# Designing a minibinder against Csm2

A lone phenylalanine is the only aromatic residue in this largely helical site, which otherwise mixes leucines and alanines with polar and charged side chains. The target is Csm2, a bacterial CRISPR system Cms protein, and the binder is an 84-residue minibinder. All structures here are computed, as is every verdict on whether a mutation strengthens binding, weakens it or leaves it alone; nothing is measured.

Target sequence: MKMDKDSSLKLANKLSEDAKKIAQLWEGERGASKNKIRKFFSEFRRIERVYKNGGSTDESFYRILPQLKLIISKVYYDSQRSGNSLPMSIKSFFEKEIKSISVKEDFEEFMLYFEAILGFANLKN

Starting binder: SLKSLVLKLVKVIFAMNKKGPTKSLDKALKKLIKEILKFLAKDKGKPPPSKKRVDKAFKKFKKAFDKGGKDGVMKALIKLLKNS

Computed backbone of the complex, before any changes:
């Protein structure tokens, strides 16, 4: 029970205070384009729709997991293709977070975390 | 589990923030608050929460949302978990 309570507090803090800290870091980054970051969020939303349409089951999650992993490549490809690329700190954030997604609950938590960050961040176009 | 209930509650909070509060989202919020309080009471060997206690907690979360939106309710949730 204490461990369940501790993990619940960590989740709540991640989706509030930690998300605000990340949002502040992104606001301070040169090249942290609102449009580029929201474009990747839209990619995650599309994958989330496929997951939900499959019933939000373990099976539907494992079916879309390769698509999540491919976003790491898309993030780094975007950098090579564009002269105005996302900062390395933001690319590293995506890679770290995607690599941490191994079960459906991790994916659901990440979607909320990313949404929370974007909700706190005042990013420029 | 408690983490699962908290995750569901946060999903309701985010939906309320995006769409504004609705009758169905308020019902979902109150139900999840009840389930969390029930879980915490059971862990301490205490009886399930009374309707009055659930209503009080729900009103507190609604007030926190009205005053501070998503951020306000998240702070109320953290306080509930810490003090329980």
């Amino acid at each position: 029970m204490k461990m369940d309570k501790d993990s619940s507090l960590k989740l709540a803090n991640k989706l509030s205070e930690d998300a605000k800290k990340i949002a502040q870091l992104w606001e301070g980054e040169r090249g942290a384009s609102k449009n580029k970051i929201r474009k990747f969020f839209s990619e995650f939303r599309r994958i989330e729709r496929v997951y939900k349409n499959g019933g939000s089951t373990d099976e539907s999650f494992y079916r879309i997991l390769p698509q999540l992993k491919l976003i790491i490549s898309k993030v780094y490809y975007d950098s090579q293709r564009s002269g105005n690329s996302l900062p390395m700190s933001i690319k590293s954030f995506f890679e770290k977070e995607i690599k941490s997604i191994s079960v459906k609950e991790d994916f659901e938590e990440f979607m909320l975390y990313f949404e929370a960050i974007l909700g706190f961040a005042n990013l420029k176009n | 589990s408690l983490k699962s209930l908290v995750l569901k509650l946060v999903k309701v909070i985010f939906a309320m923030n995006k769409k504004g509060p609705t009758k169905s989202l308020d019902k979902a919020l109150k139900k999840l608050i009840k389930e969390i309080l029930k879980f915490l009471a059971k862990d301490k060997g205490k009886p399930p929460p009374s309707k009055k206690r659930v209503d009080k907690a729900f009103k507190k979360f609604k007030k926190a949302f009205d005053k501070g939106g998503k951020d306000g309710v998240m702070k109320a949730l953290i306080k509930l978990l810490k003090n329980s």

The binder meets the target mainly through its helices 1 and 4. Each round mutates the current lead, the best design so far, and is compared with it. Mutated residues always belong to the binder, and the partners they touch belong to the target.

## Round 1: K3->E

What does reversing a charge early in helix 1 do?

Result: The mutant comes out behind in the prediction. K3 forms a salt bridge with target E109, touches L11 and hydrogen-bonds to D4 and S8 through backbone atoms. E3 keeps the S8 bond and adds one to S7, but loses the other partners, and binder L2 loses its bond to D4. Glutamate plausibly suits the neighbourhood of acidic E109 less well.

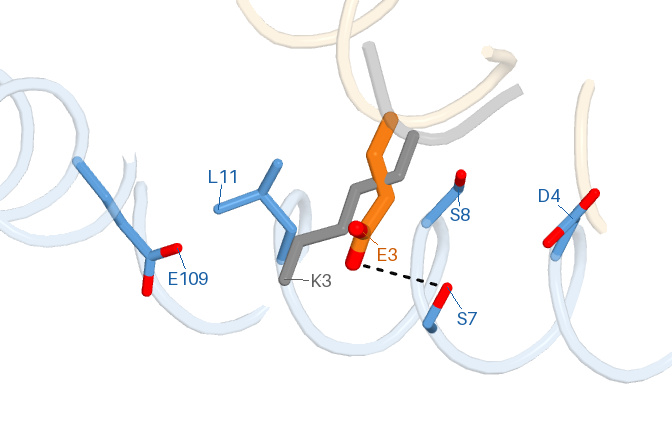
K3->E near target D4, S7, S8, L11 and E109, with the old side chain gray, the new one orange and target residues blue. These views use one predicted model apiece and draw its polar contacts as dashes; the discussion ignores those that don't recur across predictions.

## Round 2: S1->R/L2->K/K82->E

How does the binder fare with new charges at both ends?

Result: It falls far behind in the prediction. S1 grazes target D4 and L2 lies against D4, K5 and S8, whereas neither replacement finds a lasting partner. Binder K3 also lets go of D4, S8 and L11. E82 retains the contact with L9. The N-terminus seems to loosen, but no single mutation can be blamed.

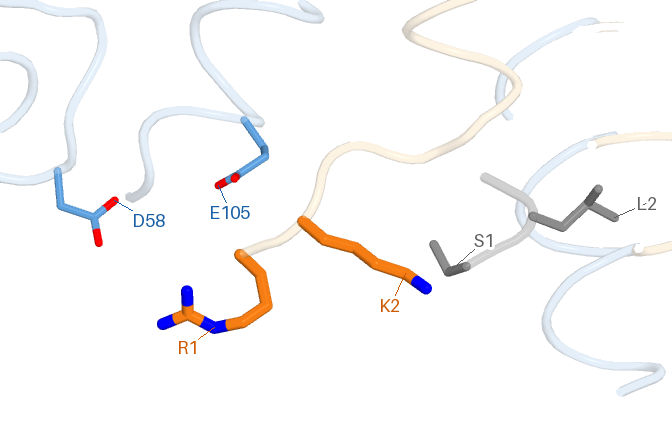
S1->R/L2->K with target D58 and E105, the old binder superimposed on the new pose.

## Round 3: F14->I

Can a branched side chain replace this ring in helix 1?

Result: The prediction puts the mutant far behind. F14 spans target L112, E115 and A116, while I14 touches A116 and G119. The pose shifts, and binder L2 and K3 lose their bonds to D4. In this design, the ring may help set the position of helix 1.

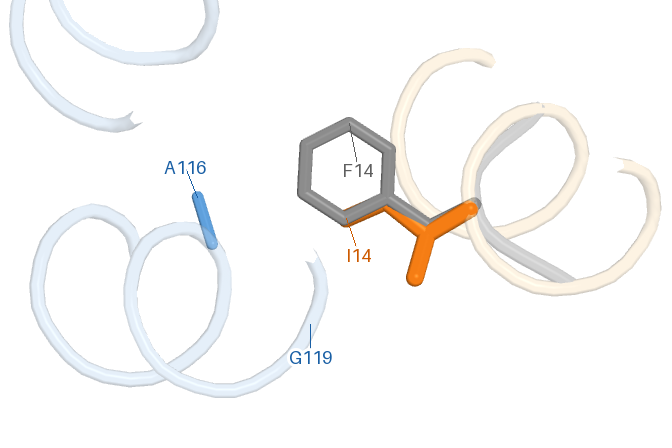
F14->I beside target A116 and G119, the old binder overlaid on the new pose.

## Round 4: F14->L

What about leucine at the same position?

Result: This too comes out far behind in the prediction. Of the ring's partners, L14 keeps only target E115, giving up nonpolar L112 and A116. Being hydrophobic is apparently not enough to reproduce the fit.

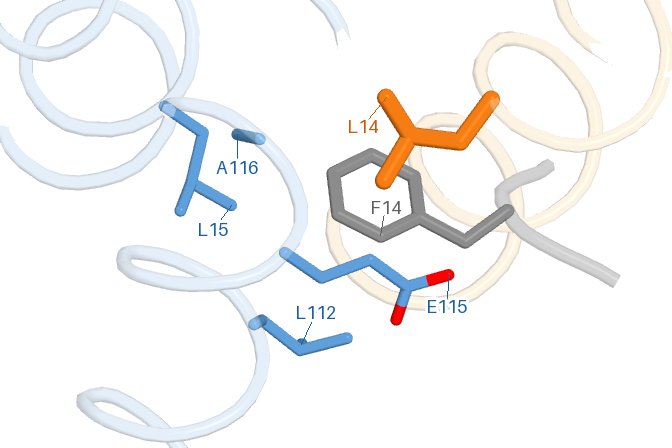
F14->L among target L15, L112, E115 and A116.

## Round 5: S1->R/L2->R/K3->Y

What happens with arginines and a tyrosine at the N-terminus?

Result: The design lands far behind the current lead in the prediction. Y3 hydrogen-bonds to target E108, but lysine's salt bridge with E109 is gone. The arginines only brush E105, with R1 also grazing M1, and the hold on D4, K5 and S8 disappears. The new contacts seem a poor trade, though the mutations cannot be judged separately.

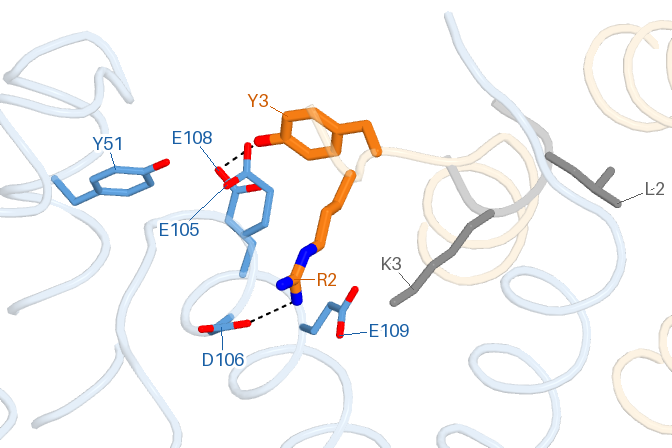
L2->R/K3->Y with target Y51, E105, D106, E108 and E109, the old binder superimposed on the new pose.

## Round 6: K75->R

Does it matter which basic residue sits here in helix 4?

Result: The two come out about level in the prediction, and the current lead stays. Arginine, like lysine, places a positive charge near target K20, so the local chemistry hardly changes.

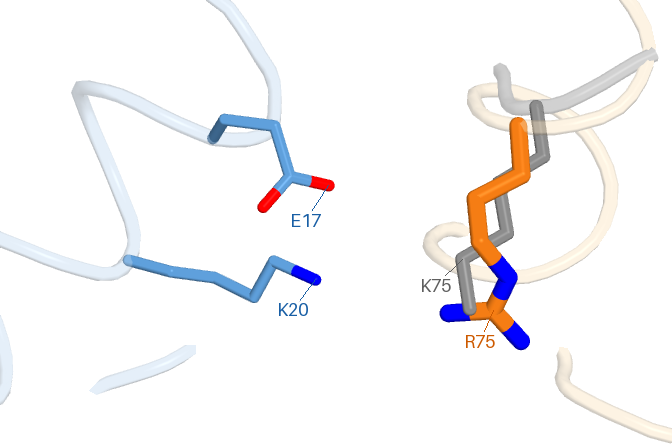
K75->R near target E17 and K20.

## Round 7: L2->N

What if this leucine in helix 1 becomes polar?

Result: The mutant comes out behind in the prediction. N2 touches target M3 and D4 but gives up leucine's contacts with K5 and S8. Binder V6 and L7 gain contacts, while the backbone bonds from binder positions 2 and 3 vanish. Leucine's nonpolar bulk may help seat this end of the helix.

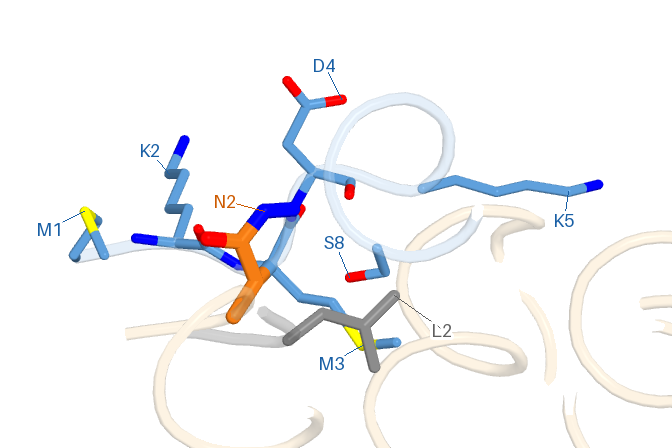
L2->N beside target M1, K2, M3, D4, K5 and S8.

## Round 8: K75->L

What does removing the charge at position 75 do?

Result: The prediction places it behind the current lead. L75 ends the like-charge pairing with target K20 but finds no regular partner. The contacts do not explain the setback; since arginine is tolerated, a positive charge may be useful here, perhaps because target E17 is nearby.

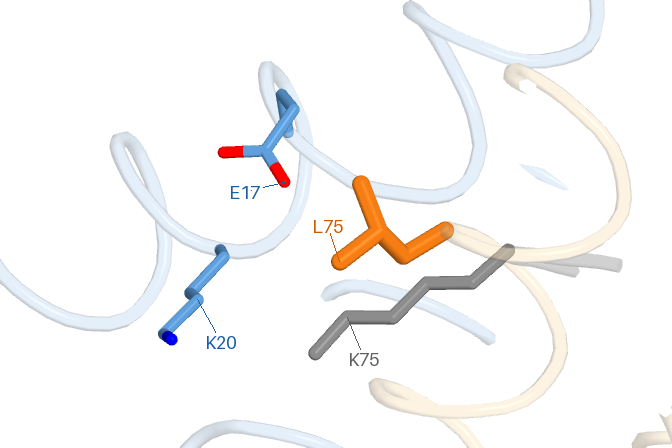
K75->L near target E17 and K20.

## Round 9: I78->F

How does an aromatic ring fare at this position in helix 4?

Result: It comes out far behind in the prediction, and its placement on the target is unreliable. I78 rests against target A12. A ring may be too bulky there, but without a trustworthy structure that remains a guess.

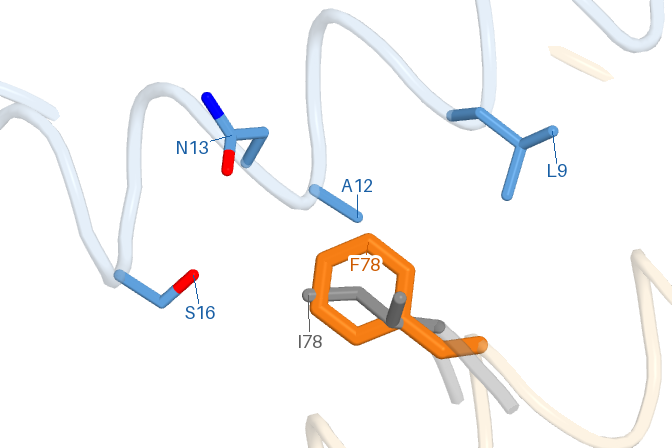
I78->F with target L9, A12, N13 and S16.

## Round 10: L77->F

And a ring one position earlier?

Result: This mutant finishes behind in the prediction. F77 touches target A12 just as leucine does, while binder L2 and K3 lose their backbone bonds to D4. The extra bulk finds no new partner and may nudge helix 1.

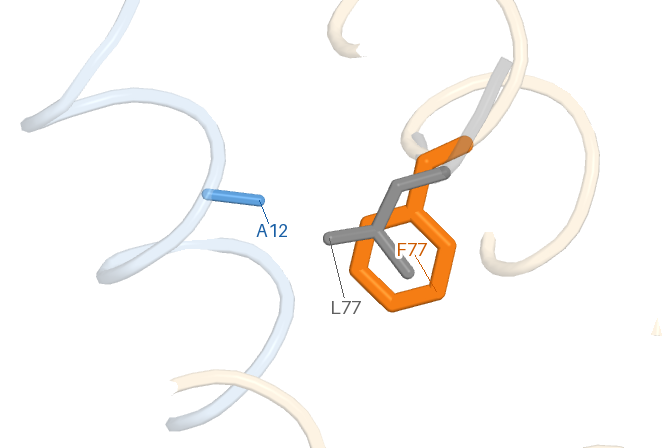
L77->F beside target A12.

## Round 11: L7->M

What does an unbranched hydrophobic side chain do here in helix 1?

Result: It comes out ahead in the prediction and becomes the current lead. M7 keeps leucine's contacts with target L11 and L112 and also reaches E108. Binder V6 gains L11, although K3 loses its bond to D4. Methionine's length and flexibility probably let it follow this surface more closely.

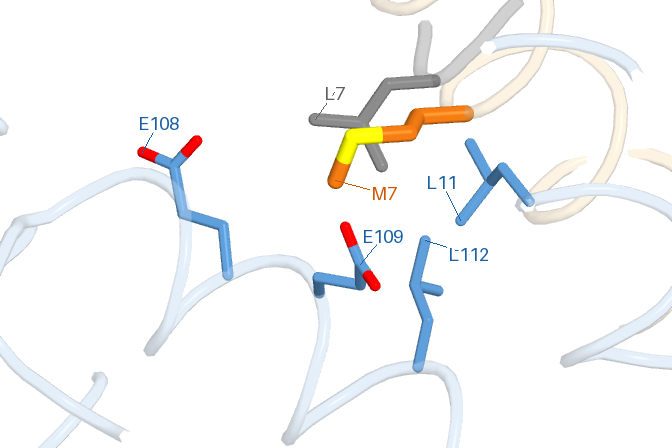
L7->M among target L11, E108, E109 and L112.

## Round 12: F14->R/D43->I/K82->Q

How do mutations spread across helices 1, 2 and 4 combine?

Result: Together they fall far behind in the prediction. R14 forms a salt bridge with target E115 but loses the ring's contact with A116. I43 still touches M1, and Q82 keeps L9 but drops a backbone bond to K5. The new salt bridge does not rescue the set, and the individual effects are unknown.

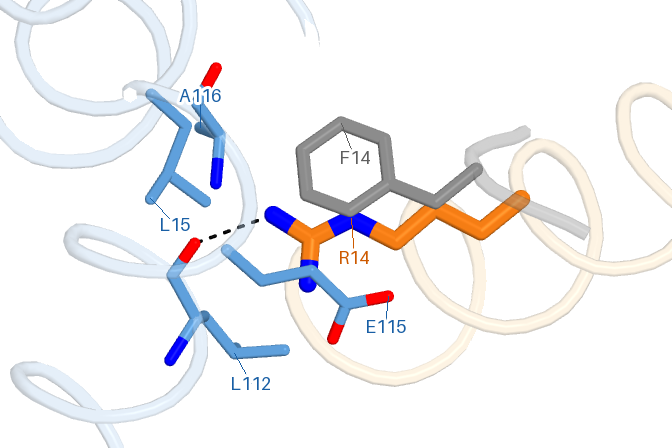
F14->R among target L15, L112, E115 and A116.

## Round 13: M74->S

What happens with a small polar residue here in helix 4?

Result: The prediction leaves it far behind the current lead. M74 stretches across target A12, L15 and S16, whereas S74 only grazes S16. The short side chain probably leaves this largely nonpolar patch underfilled.

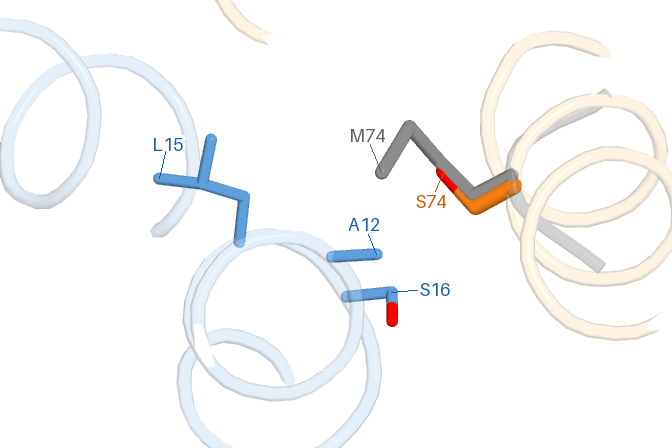
M74->S facing target A12, L15 and S16.

## Round 14: M74->T

Does threonine behave differently?

Result: It also comes out far behind in the prediction. Despite its extra methyl group, T74 merely brushes target S16 and misses A12 and L15. It too seems to lack the reach.

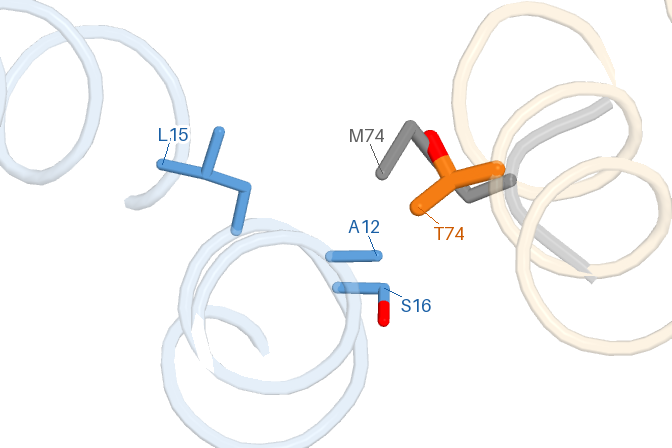
M74->T facing target A12, L15 and S16.

## Round 15: K70->M

What if this lysine in helix 4 gives way to an uncharged chain of similar length?

Result: The mutant moves ahead in the prediction and is the new current lead. K70 touches only target F120, while M70 covers A116, G119 and F120. Binder V6 loses L11 and M74 loses A12. Alanine, glycine and phenylalanine offer no charge partner, so a flexible nonpolar chain is likely the better match.

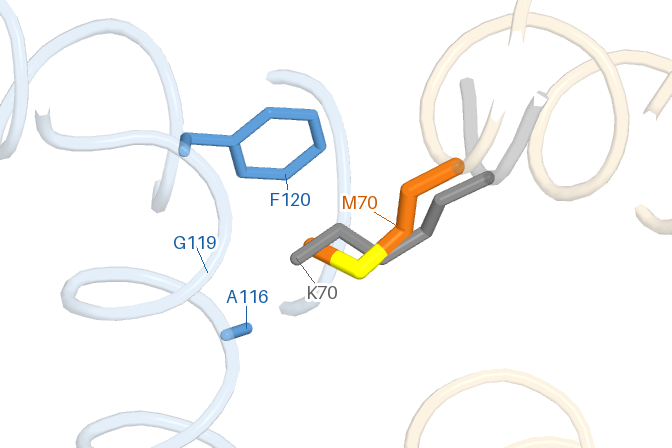
K70->M against target A116, G119 and F120.

## Round 16: M70->I

Can isoleucine do the same job?

Result: It comes out behind in the prediction. I70 only skims target F120 and loses A116 and G119. Isoleucine is shorter and branches near the backbone, which suggests that reach matters here along with hydrophobicity.

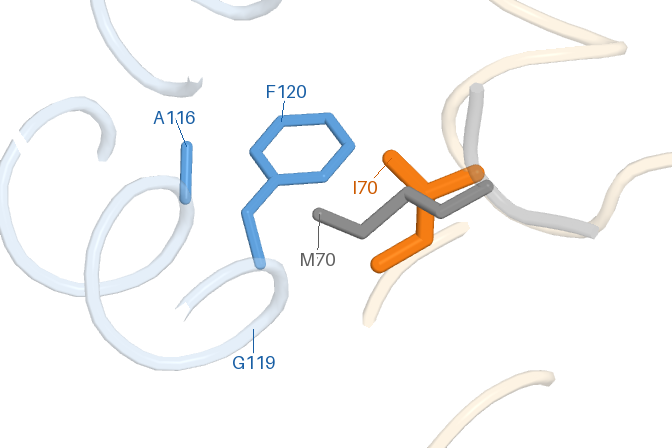
M70->I beside target A116, G119 and F120.

## Round 17: S4->R/F14->I/N83->D

What happens when isoleucine returns to position 14 alongside new charges in helices 1 and 4?

Result: The combination comes out ahead in the prediction and takes over as the current lead. Where S4 has no stable partner, R4 forms a salt bridge with target E108, despite lying near K104. I14 keeps E115 and A116 but loses L112, and position 83 stays unengaged.

The salt bridge is a plausible contributor, but no variant isolates it. F14->I alone fares badly in round 3, before either methionine is introduced, so its effect may depend on its surroundings.

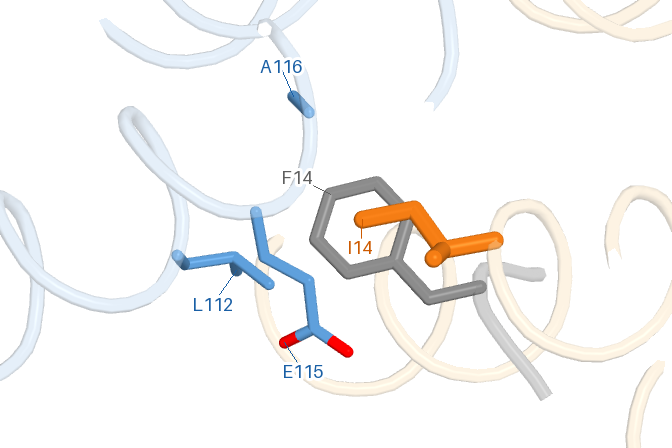
F14->I beside target L112, E115 and A116.

## Round 18: K3->E/K23->P/D43->S

How does glutamate at position 3 fare when joined by mutations in helix 2?

Result: The design draws about level in the prediction, so the current lead is kept. E3 trades the salt bridge with target E109 for a hydrogen bond to S7, this time retaining L11. S43 lets go of M1, position 23 stays off the target, and binder I14 gains L112. The E109 bridge seems dispensable in this combination, though the mutations may offset one another.

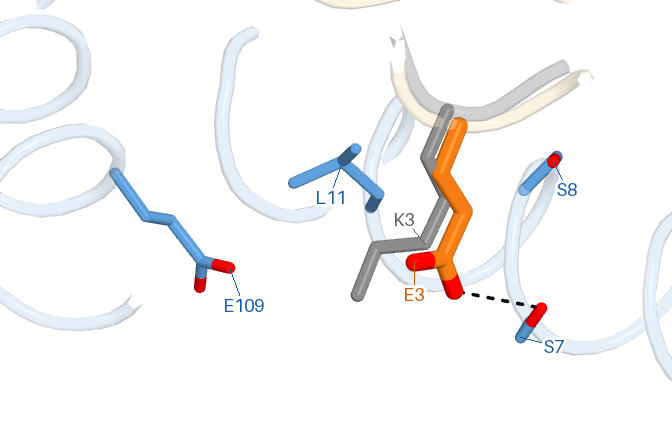
K3->E near target S7, S8, L11 and E109.

## Round 19: M74->Q

What does a long polar side chain do at position 74?

Result: It ends up behind in the prediction. Q74 keeps methionine's contact with target S16, adds F120 and hydrogen-bonds to the backbone of L15. The contacts alone do not explain the loss; partly burying a polar amide may cost more than the bond returns.

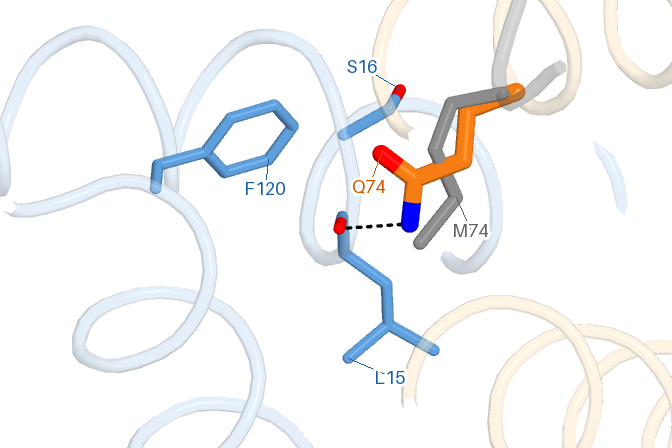
M74->Q with target L15, S16 and F120.

## The final design

The best design is the one from round 17, carrying S4->R/L7->M/F14->I/K70->M/N83->D. It comes out far ahead of the starting binder in the prediction, with a confidently modelled interface.

Final binder: SLKRLVMKLVKVIIAMNKKGPTKSLDKALKKLIKEILKFLAKDKGKPPPSKKRVDKAFKKFKKAFDKGGMDGVMKALIKLLKDS

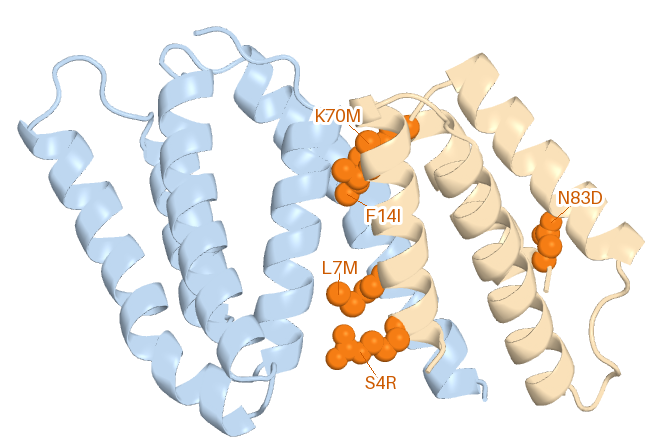
The whole final complex, with the target pale blue, the binder pale orange and side chains that differ from the start as orange spheres.

## What this target wants from a binder

The predictions favor long, flexible, nonpolar side chains at the heart of the interface: methionine at binder position 7 over target L11 and L112, at 70 over A116, G119 and F120, and at 74 beside S16. Position 14, facing E115 and A116, is sensitive to context. Phenylalanine does best in the starting design, while isoleucine succeeds only as part of a later combination.

Around this core, the modelled interface pairs binder K3, R4 and K18 with target E109, E108 and E115, and binder D71 with target K20. The predictions also favor leucine at binder position 2 and lysine or arginine at 75.

They argue against short or polar residues at 74, isoleucine at 70, phenylalanine at 77 or 78, and combinations that put basic residues at both 1 and 2. A new hydrogen bond or salt bridge is no guarantee of stronger predicted binding, especially when it displaces nonpolar contact.